# Nanobody design against a Eubacteriales M48 family metallopeptidase

Target, an M48 family metallopeptidase from Eubacteriales: MKEAGAQYIKYLGELRPLEEVISVDAFSETEILKEVSKFYFKMSKQVTKERTEIYQKALGVTPRSIKIDKICNRWGSCNTKKEITYNYLIVTLPIELIDYVVVHELCHIYHMNHDRSFWRKVGSILPDYKKRMKML

Starting nanobody (VHH), numbered sequentially along the chain: EVQLVESGGRLVRTGGSLRLSCAASGSISGIDSMGWFRQAPGKEREVVALILLAYDVTWHADFVKGRFTISRDNAKNTVYLQMNSLKPEDTAVYYCAAFDLSTSRRYWGQGTQVTVSS

Predicted structure:
């Protein structure tokens, strides 16, 4: 329940009071923007590292690198060099959706195109992937 | 360049309510936050409320907590300030503002007058 004039931040699909994640004592628009950005970069790096390690083991693949960045209109990408990038805002999603994105990008190490083989690989790890896609 | 157009300021009585609107247009993809500032006669301009656009995180100055609420239309580039329990001390010109963090540039609207009578 939101209160009038209260401040909230989204994390793992839930709203949390902003003061639980950053200090907001002295107002500075620049500082608040930087602190919120820093929080999201830090947590996205931590969470995607944990989730990627789980699923890369299950899939038998190893990405060349993982980075967090500001990217437009997508939650993640994987290039032909097996370098994965995640959107720094990925931790606004519930963990189930983060897992879908992680598995999706890892499956690109096997299949660069979204063909039948790609989706069979995704489905082998997440049989309910179609449900998760709808929630994005 | 970013253009900001405020509307909604008028004369209201103490205890009344008012909603301000700010429509943004132009090169808005680089804007990190929008919000409301106010300036009473003889005083410096002060921040009232902000919204961090990428995150939908809001911020309100202590003097308006419980009374004012910033919001936006997610489908449009319009920001609102709902003002309840208005006091004569809220009398000011209210300015919409947009902020580009990367350049530290702030854009201002023309302002809208809010007058709260006894």

The structures and binding effects described here all came from computational prediction, and none was measured.

## Polar contacts and the region around target Glu29

The first candidate, Thr58Val + Arg106Asn, had a strongly negative predicted effect relative to the starting design. Binder Thr58 in CDR2 had hydrogen-bonded to the backbone of target Ala6, and Arg106 in CDR3 had formed a salt bridge with target Glu29. Valine has no hydroxyl and asparagine no charge, which may explain why the candidate could not be placed reliably.

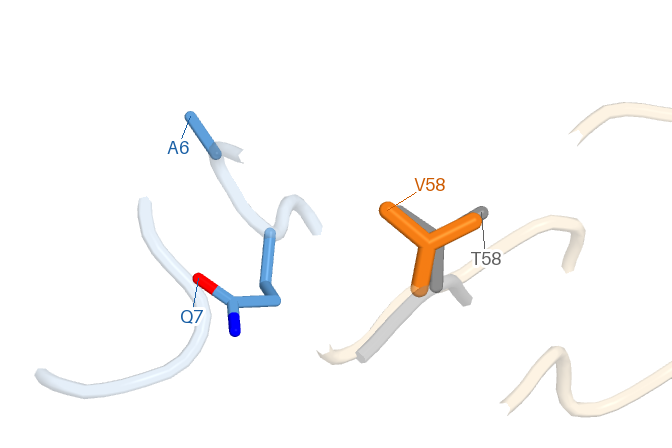
Thr58Val overlaid on the earlier pose near target Ala6 and Gln7, with the old side chain gray, the new one orange and target residues blue. These views use one predicted model apiece and draw its polar contacts as dashes; the text counts only contacts that most of the models share.

For Asp32Ile + Leu50Lys + Trp59His, the predicted effect was also strongly negative. Binder Asp32 had rested against target Leu33, Leu50 against target Phe27 and Glu29, and Trp59 against target Gln7, Phe27 and Ile32. No dependable pose emerged. Although lysine might pair with Glu29, a charge and a smaller ring probably covered Phe27 poorly.

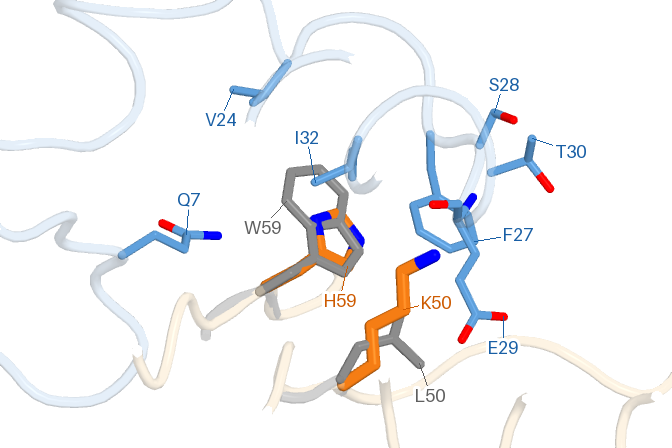
Trp59His and Leu50Lys overlaid on the earlier pose, with target Gln7, Phe27, Glu29 and Ile32.

## CDR2 and the target helix

Tyr55His + Leu101Val gave a large negative predicted effect. Binder Tyr55 had filled a patch formed by target Val36, Ser37, Tyr40, Tyr88 and Leu89, hydrogen-bonding to Tyr88, while binder Leu101 had lain along target Thr30, Leu33 and Lys34. Both replacements are smaller and may have buried less nonpolar surface, though the new arrangement was uncertain.

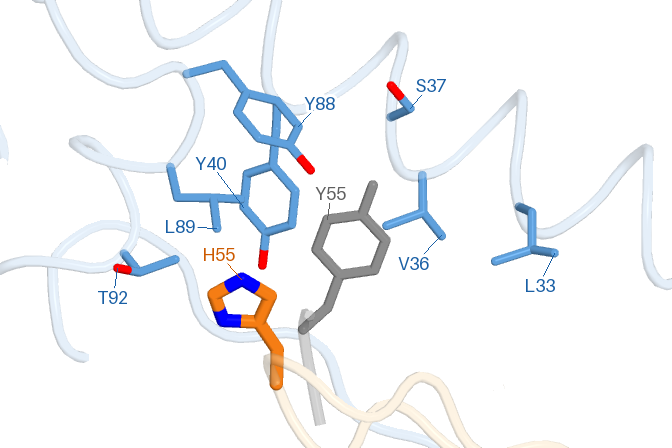
Tyr55His overlaid on the earlier pose among target Val36, Tyr40, Tyr88 and Leu89.

With Tyr55Phe + Ser104Gly + Arg106Lys, the predicted effect was strongly negative, leaving the start as the best design so far. Phenylalanine removed the hydroxyl that had bonded to target Tyr88, and lysine shortened the partner of target Glu29. Binder Ser104 had made no consistent contact. Without a reliable pose, these changes could not be told apart.

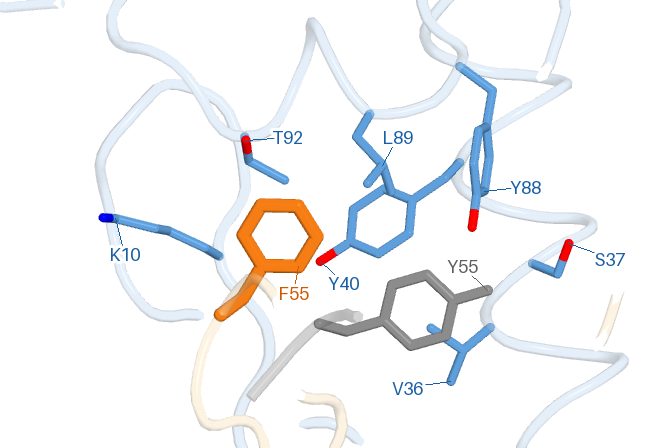
Tyr55Phe beside target Val36, Ser37, Tyr40 and Tyr88.

Leu52Phe + Tyr55Phe + Thr58Leu had a positive predicted effect and became the best design so far. Binder Leu52 had touched target Ile32, Leu33 and Val36; Phe52 kept Ile32 and Leu33 and reached Glu29 in place of Val36. Binder Phe55 lost the hydrogen bond but retained tyrosine's packing partners and added target Leu33. Binder Leu58 gave up the bond to target Ala6 and only grazed Ala6, Gln7 and Tyr8.

Both hydrogen bonds were thus dispensable in this combination, perhaps because the rings covered the helix's nonpolar face well. Tyr55Phe had now appeared in both a loss and a gain, so the accompanying substitutions mattered.

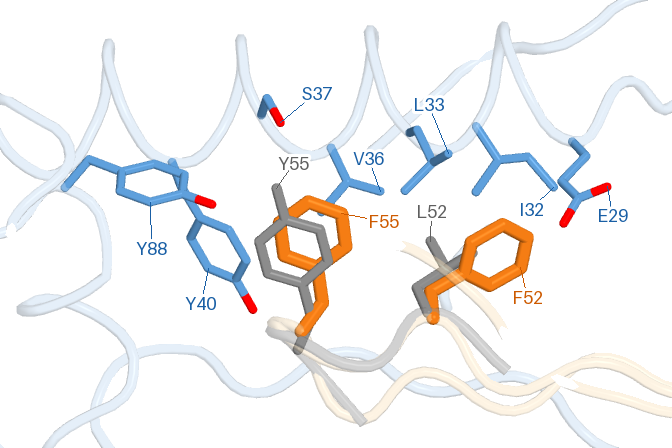
Tyr55Phe and Leu52Phe with target Glu29, Ile32, Leu33, Val36 and Tyr88.

## Contacts with target Ile9, Leu89 and Glu29

The predicted effect of Val57Ile + Arg106Lys on this new background was strongly negative. Binder Val57 had touched target Ile9, and Arg106 had still paired with target Glu29. The candidate had no trustworthy pose. Lysine preserves charge but lacks arginine's reach and flat guanidinium group, which can engage both oxygens of a carboxylate.

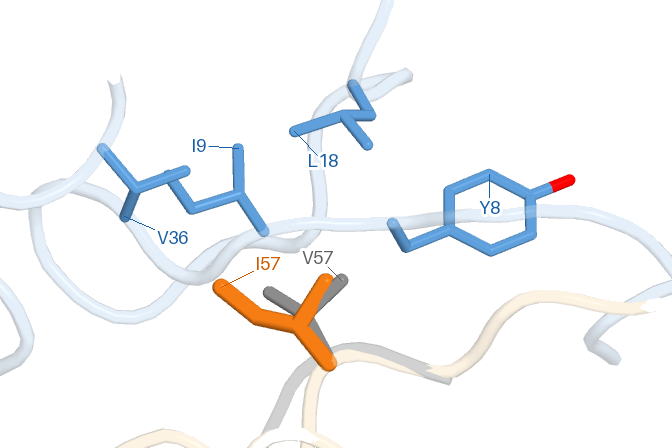
Val57Ile overlaid on the earlier pose near target Tyr8, Ile9, Leu18 and Val36.

Ala54Val + Val57Ile produced a positive predicted effect, and both were carried forward. Binder Ala54 had only brushed target Tyr88 and Leu89, whereas the larger Val54 settled against Leu89. Binder Ile57 kept the contact with target Ile9, while framework His60 lost its packing against target Gly5. Added nonpolar bulk plausibly helped, and the tolerance of Ile57 here cast suspicion on Arg106Lys in the previous candidate.

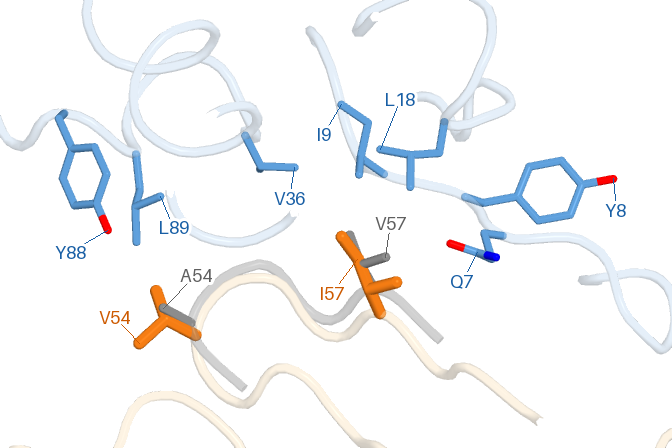
Val57Ile and Ala54Val with target Ile9, Leu18, Tyr88 and Leu89.

Ser104Gly + Arg106Lys was strongly negative in its predicted effect, and its position on the target was unresolved. Of the replaced residues, only Arg106 had made a steady contact, again implicating the salt bridge to target Glu29. Glycine could also have loosened CDR3.

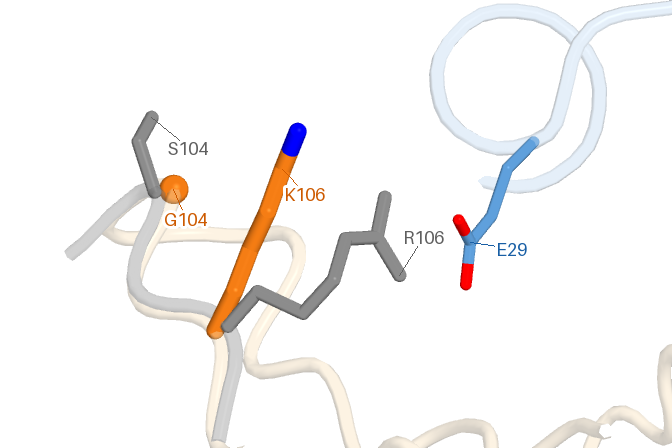
Arg106Lys and Ser104Gly overlaid on the earlier pose beside target Glu29.

The reversions Phe52Leu + Ile57Val had a large negative predicted effect. Binder Leu52 still met target Ile32 and Leu33 but lacked the ring's contact with Glu29, and Val57 touched target Gln7 instead of Ile9. The larger side chains apparently fitted better, although their individual contributions were not separated.

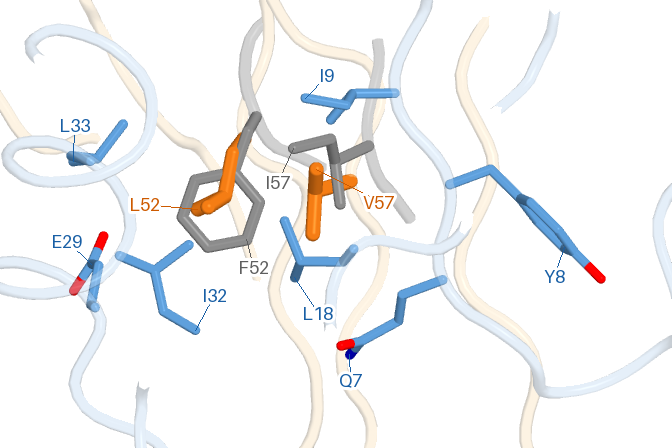
Phe52Leu and Ile57Val with target Gln7, Ile9, Glu29, Ile32 and Leu33.

## The aromatic positions of CDR2

Leu50Lys + Trp59His, this time with Asp32 intact, gave a strongly negative predicted effect. In the best design so far, binder Leu50 had lain against target Glu29 and Trp59 against target Gln7. No credible pose was found. The pair was therefore damaging by itself here, possibly because this region favored broad packing surfaces over added polarity.

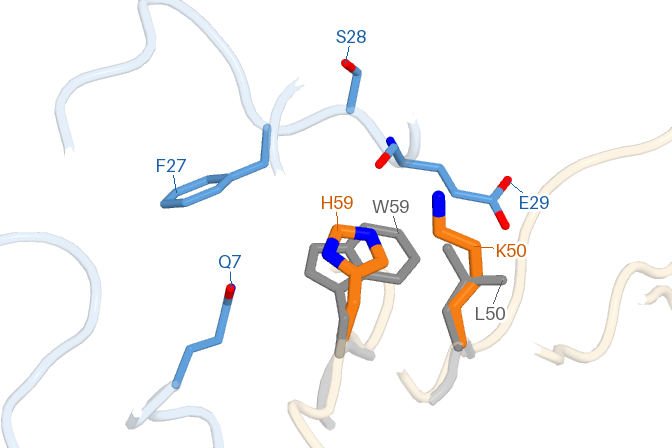
Trp59His and Leu50Lys overlaid on the earlier pose near target Gln7, Phe27, Ser28 and Glu29.

For Asp32Leu + Phe55Trp, the predicted effect was large and negative. Binder Asp32 had contacted target Leu33, and Phe55 had sat between the target helix and the loop bearing Tyr88 and Leu89. Tryptophan may have been too bulky there, or leucine may have disturbed CDR1; the pose was too uncertain to decide.

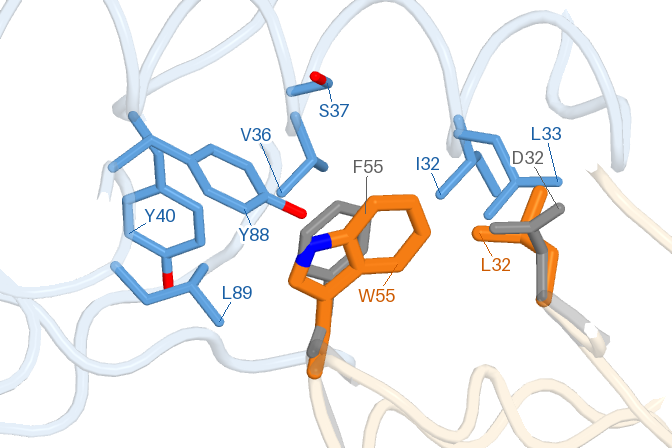
Phe55Trp and Asp32Leu overlaid on the earlier pose with target Leu33, Val36, Tyr40 and Tyr88.

Phe55Tyr + Asp56Ser + Arg106Lys had a strongly negative predicted effect and yielded no reliable complex. Binder Asp56 had only skimmed target Tyr8, and tyrosine had fitted position 55 in the starting design. That left the altered partner of target Glu29 as the likeliest cause, though not an isolated one.

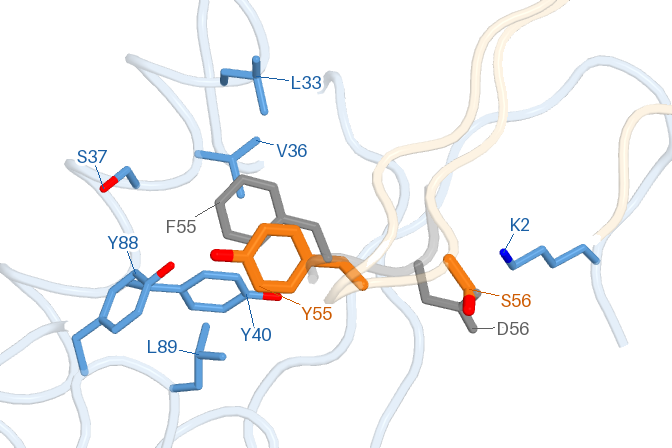
Phe55Tyr and Asp56Ser overlaid on the earlier pose near target Lys2, Val36, Tyr40 and Tyr88.

With Asp32Ile + Val54Asn + Phe55Asn, the predicted effect was again strongly negative. Binder Asp32 had touched target Leu33, Val54 had met target Leu89, and Phe55 had covered the patch between them. The new contacts could not be established, but small polar amides would be expected to suit this largely hydrophobic surface poorly.

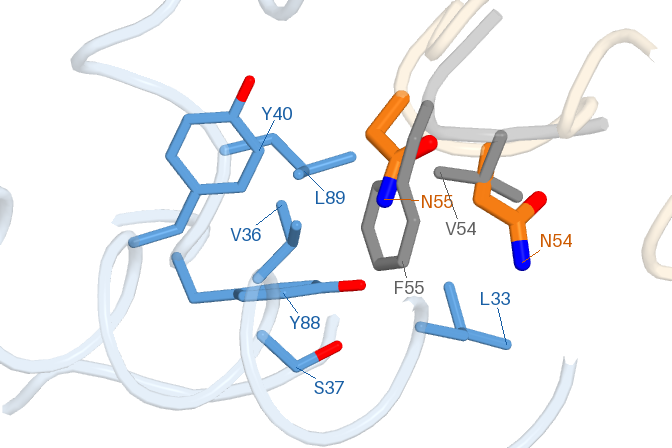
Phe55Asn and Val54Asn with target Leu33, Tyr40, Tyr88 and Leu89.

## CDR1, CDR2 and the neighboring framework

Met34Ile + Leu53Pro had a positive predicted effect and became the best design so far. Neither binder position touched the target consistently, before or after. Elsewhere, framework Val47 gained a contact with target Phe27, while binder Val54 and Leu101 lost their packing against target Leu89 and Lys34, respectively. These contacts did not explain the gain. Proline restricts the backbone, so a change in loop shape was one possibility.

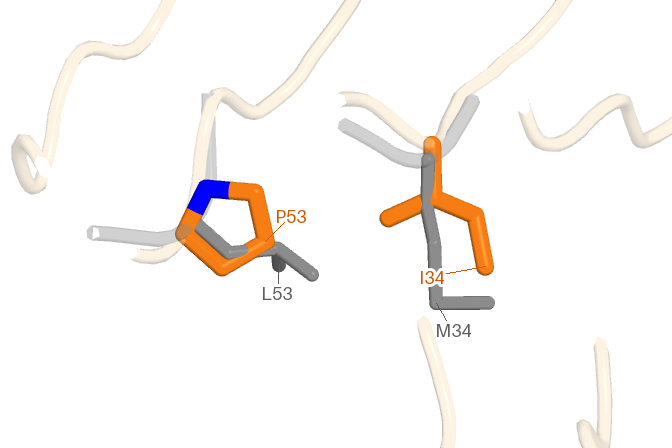
Met34Ile and Leu53Pro, with no target residue close enough to be drawn.

Ile57Trp + Trp59Tyr + Leu101His produced a large negative predicted effect. Binder Ile57 had by then rested on target Val36, Trp59 on target Gln7 and Phe27, and Leu101 on target Thr30 and Leu33. The candidate could not be positioned with confidence. Crowding at 57, a smaller ring at 59 and polarity at 101 could each have contributed.

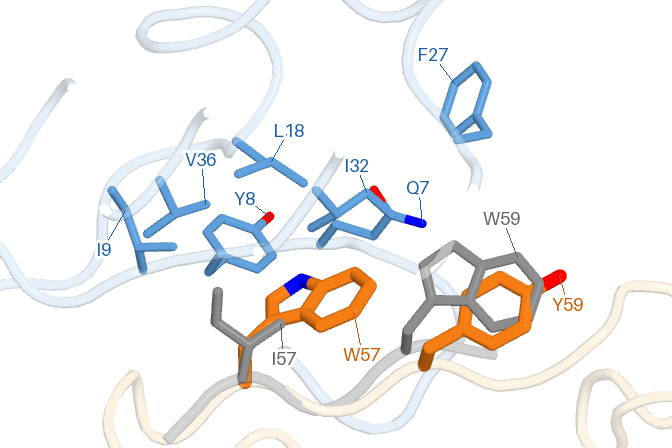
Ile57Trp and Trp59Tyr with target Gln7, Ile9, Phe27 and Val36.

The predicted effect of Phe55Ser + Ile57Val + Leu58Lys was strongly negative, with no dependable pose. Serine removed the ring that had spanned the target's helix and Tyr88 loop, and valine trimmed the side chain facing target Val36. Binder Leu58 had only grazed target Ala6 and Gln7, so lost packing at 55 and 57 seemed the likelier explanation.

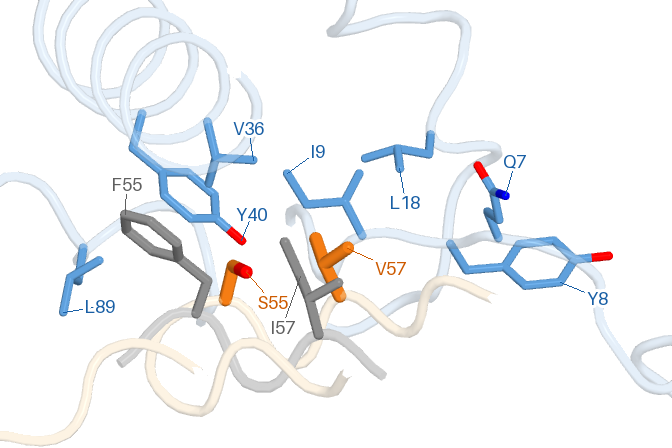
Phe55Ser and Ile57Val with target Ile9, Val36, Tyr40 and Leu89.

## The interface as a whole

The overall best design carried Met34Ile + Leu52Phe + Leu53Pro + Ala54Val + Tyr55Phe + Val57Ile + Thr58Leu. Their combined predicted effect relative to the start was strongly positive, and the interface was modelled with confidence.

Final sequence: EVQLVESGGRLVRTGGSLRLSCAASGSISGIDSIGWFRQAPGKEREVVALIFPVFDILWHADFVKGRFTISRDNAKNTVYLQMNSLKPEDTAVYYCAAFDLSTSRRYWGQGTQVTVSS

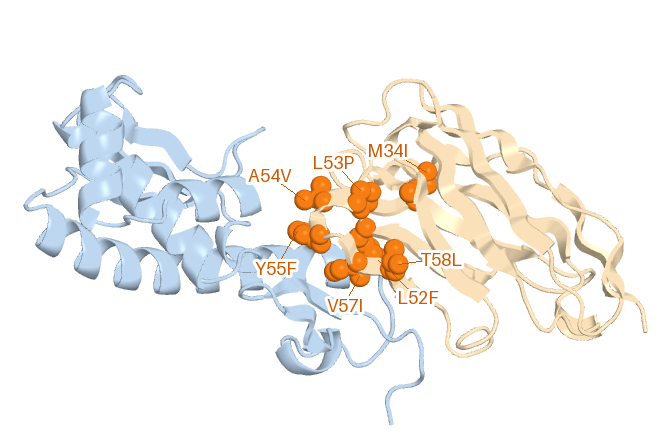
The final complex, with the target pale blue, the binder pale orange and side chains that differ from the start as orange spheres.

The predictions favored a binder that covered the target helix around Leu33 with hydrophobic side chains: Phe52, Phe55, Ile57, Phe99 and Leu101, with Phe55 extending to target Tyr40, Tyr88 and Leu89. Binder Val47, Leu50 and Trp59 supplied nonpolar cover for target Phe27. Target Glu29 was met by a hydrogen bond from binder Ser33 and a salt bridge from Arg106.

They disfavored every candidate that replaced binder Arg106, even with lysine, or put histidine, asparagine, serine or tryptophan at 55. The same held for Leu50Lys + Trp59His, for shrinking 52 and 57 together, and for candidates that changed Asp32 or Leu101. Since substitutions always came in groups, these preferences remained inferences, but they pointed to phenylalanine at 52 and 55, medium aliphatic side chains at 50, 57 and 101, tryptophan at 59 and arginine at 106.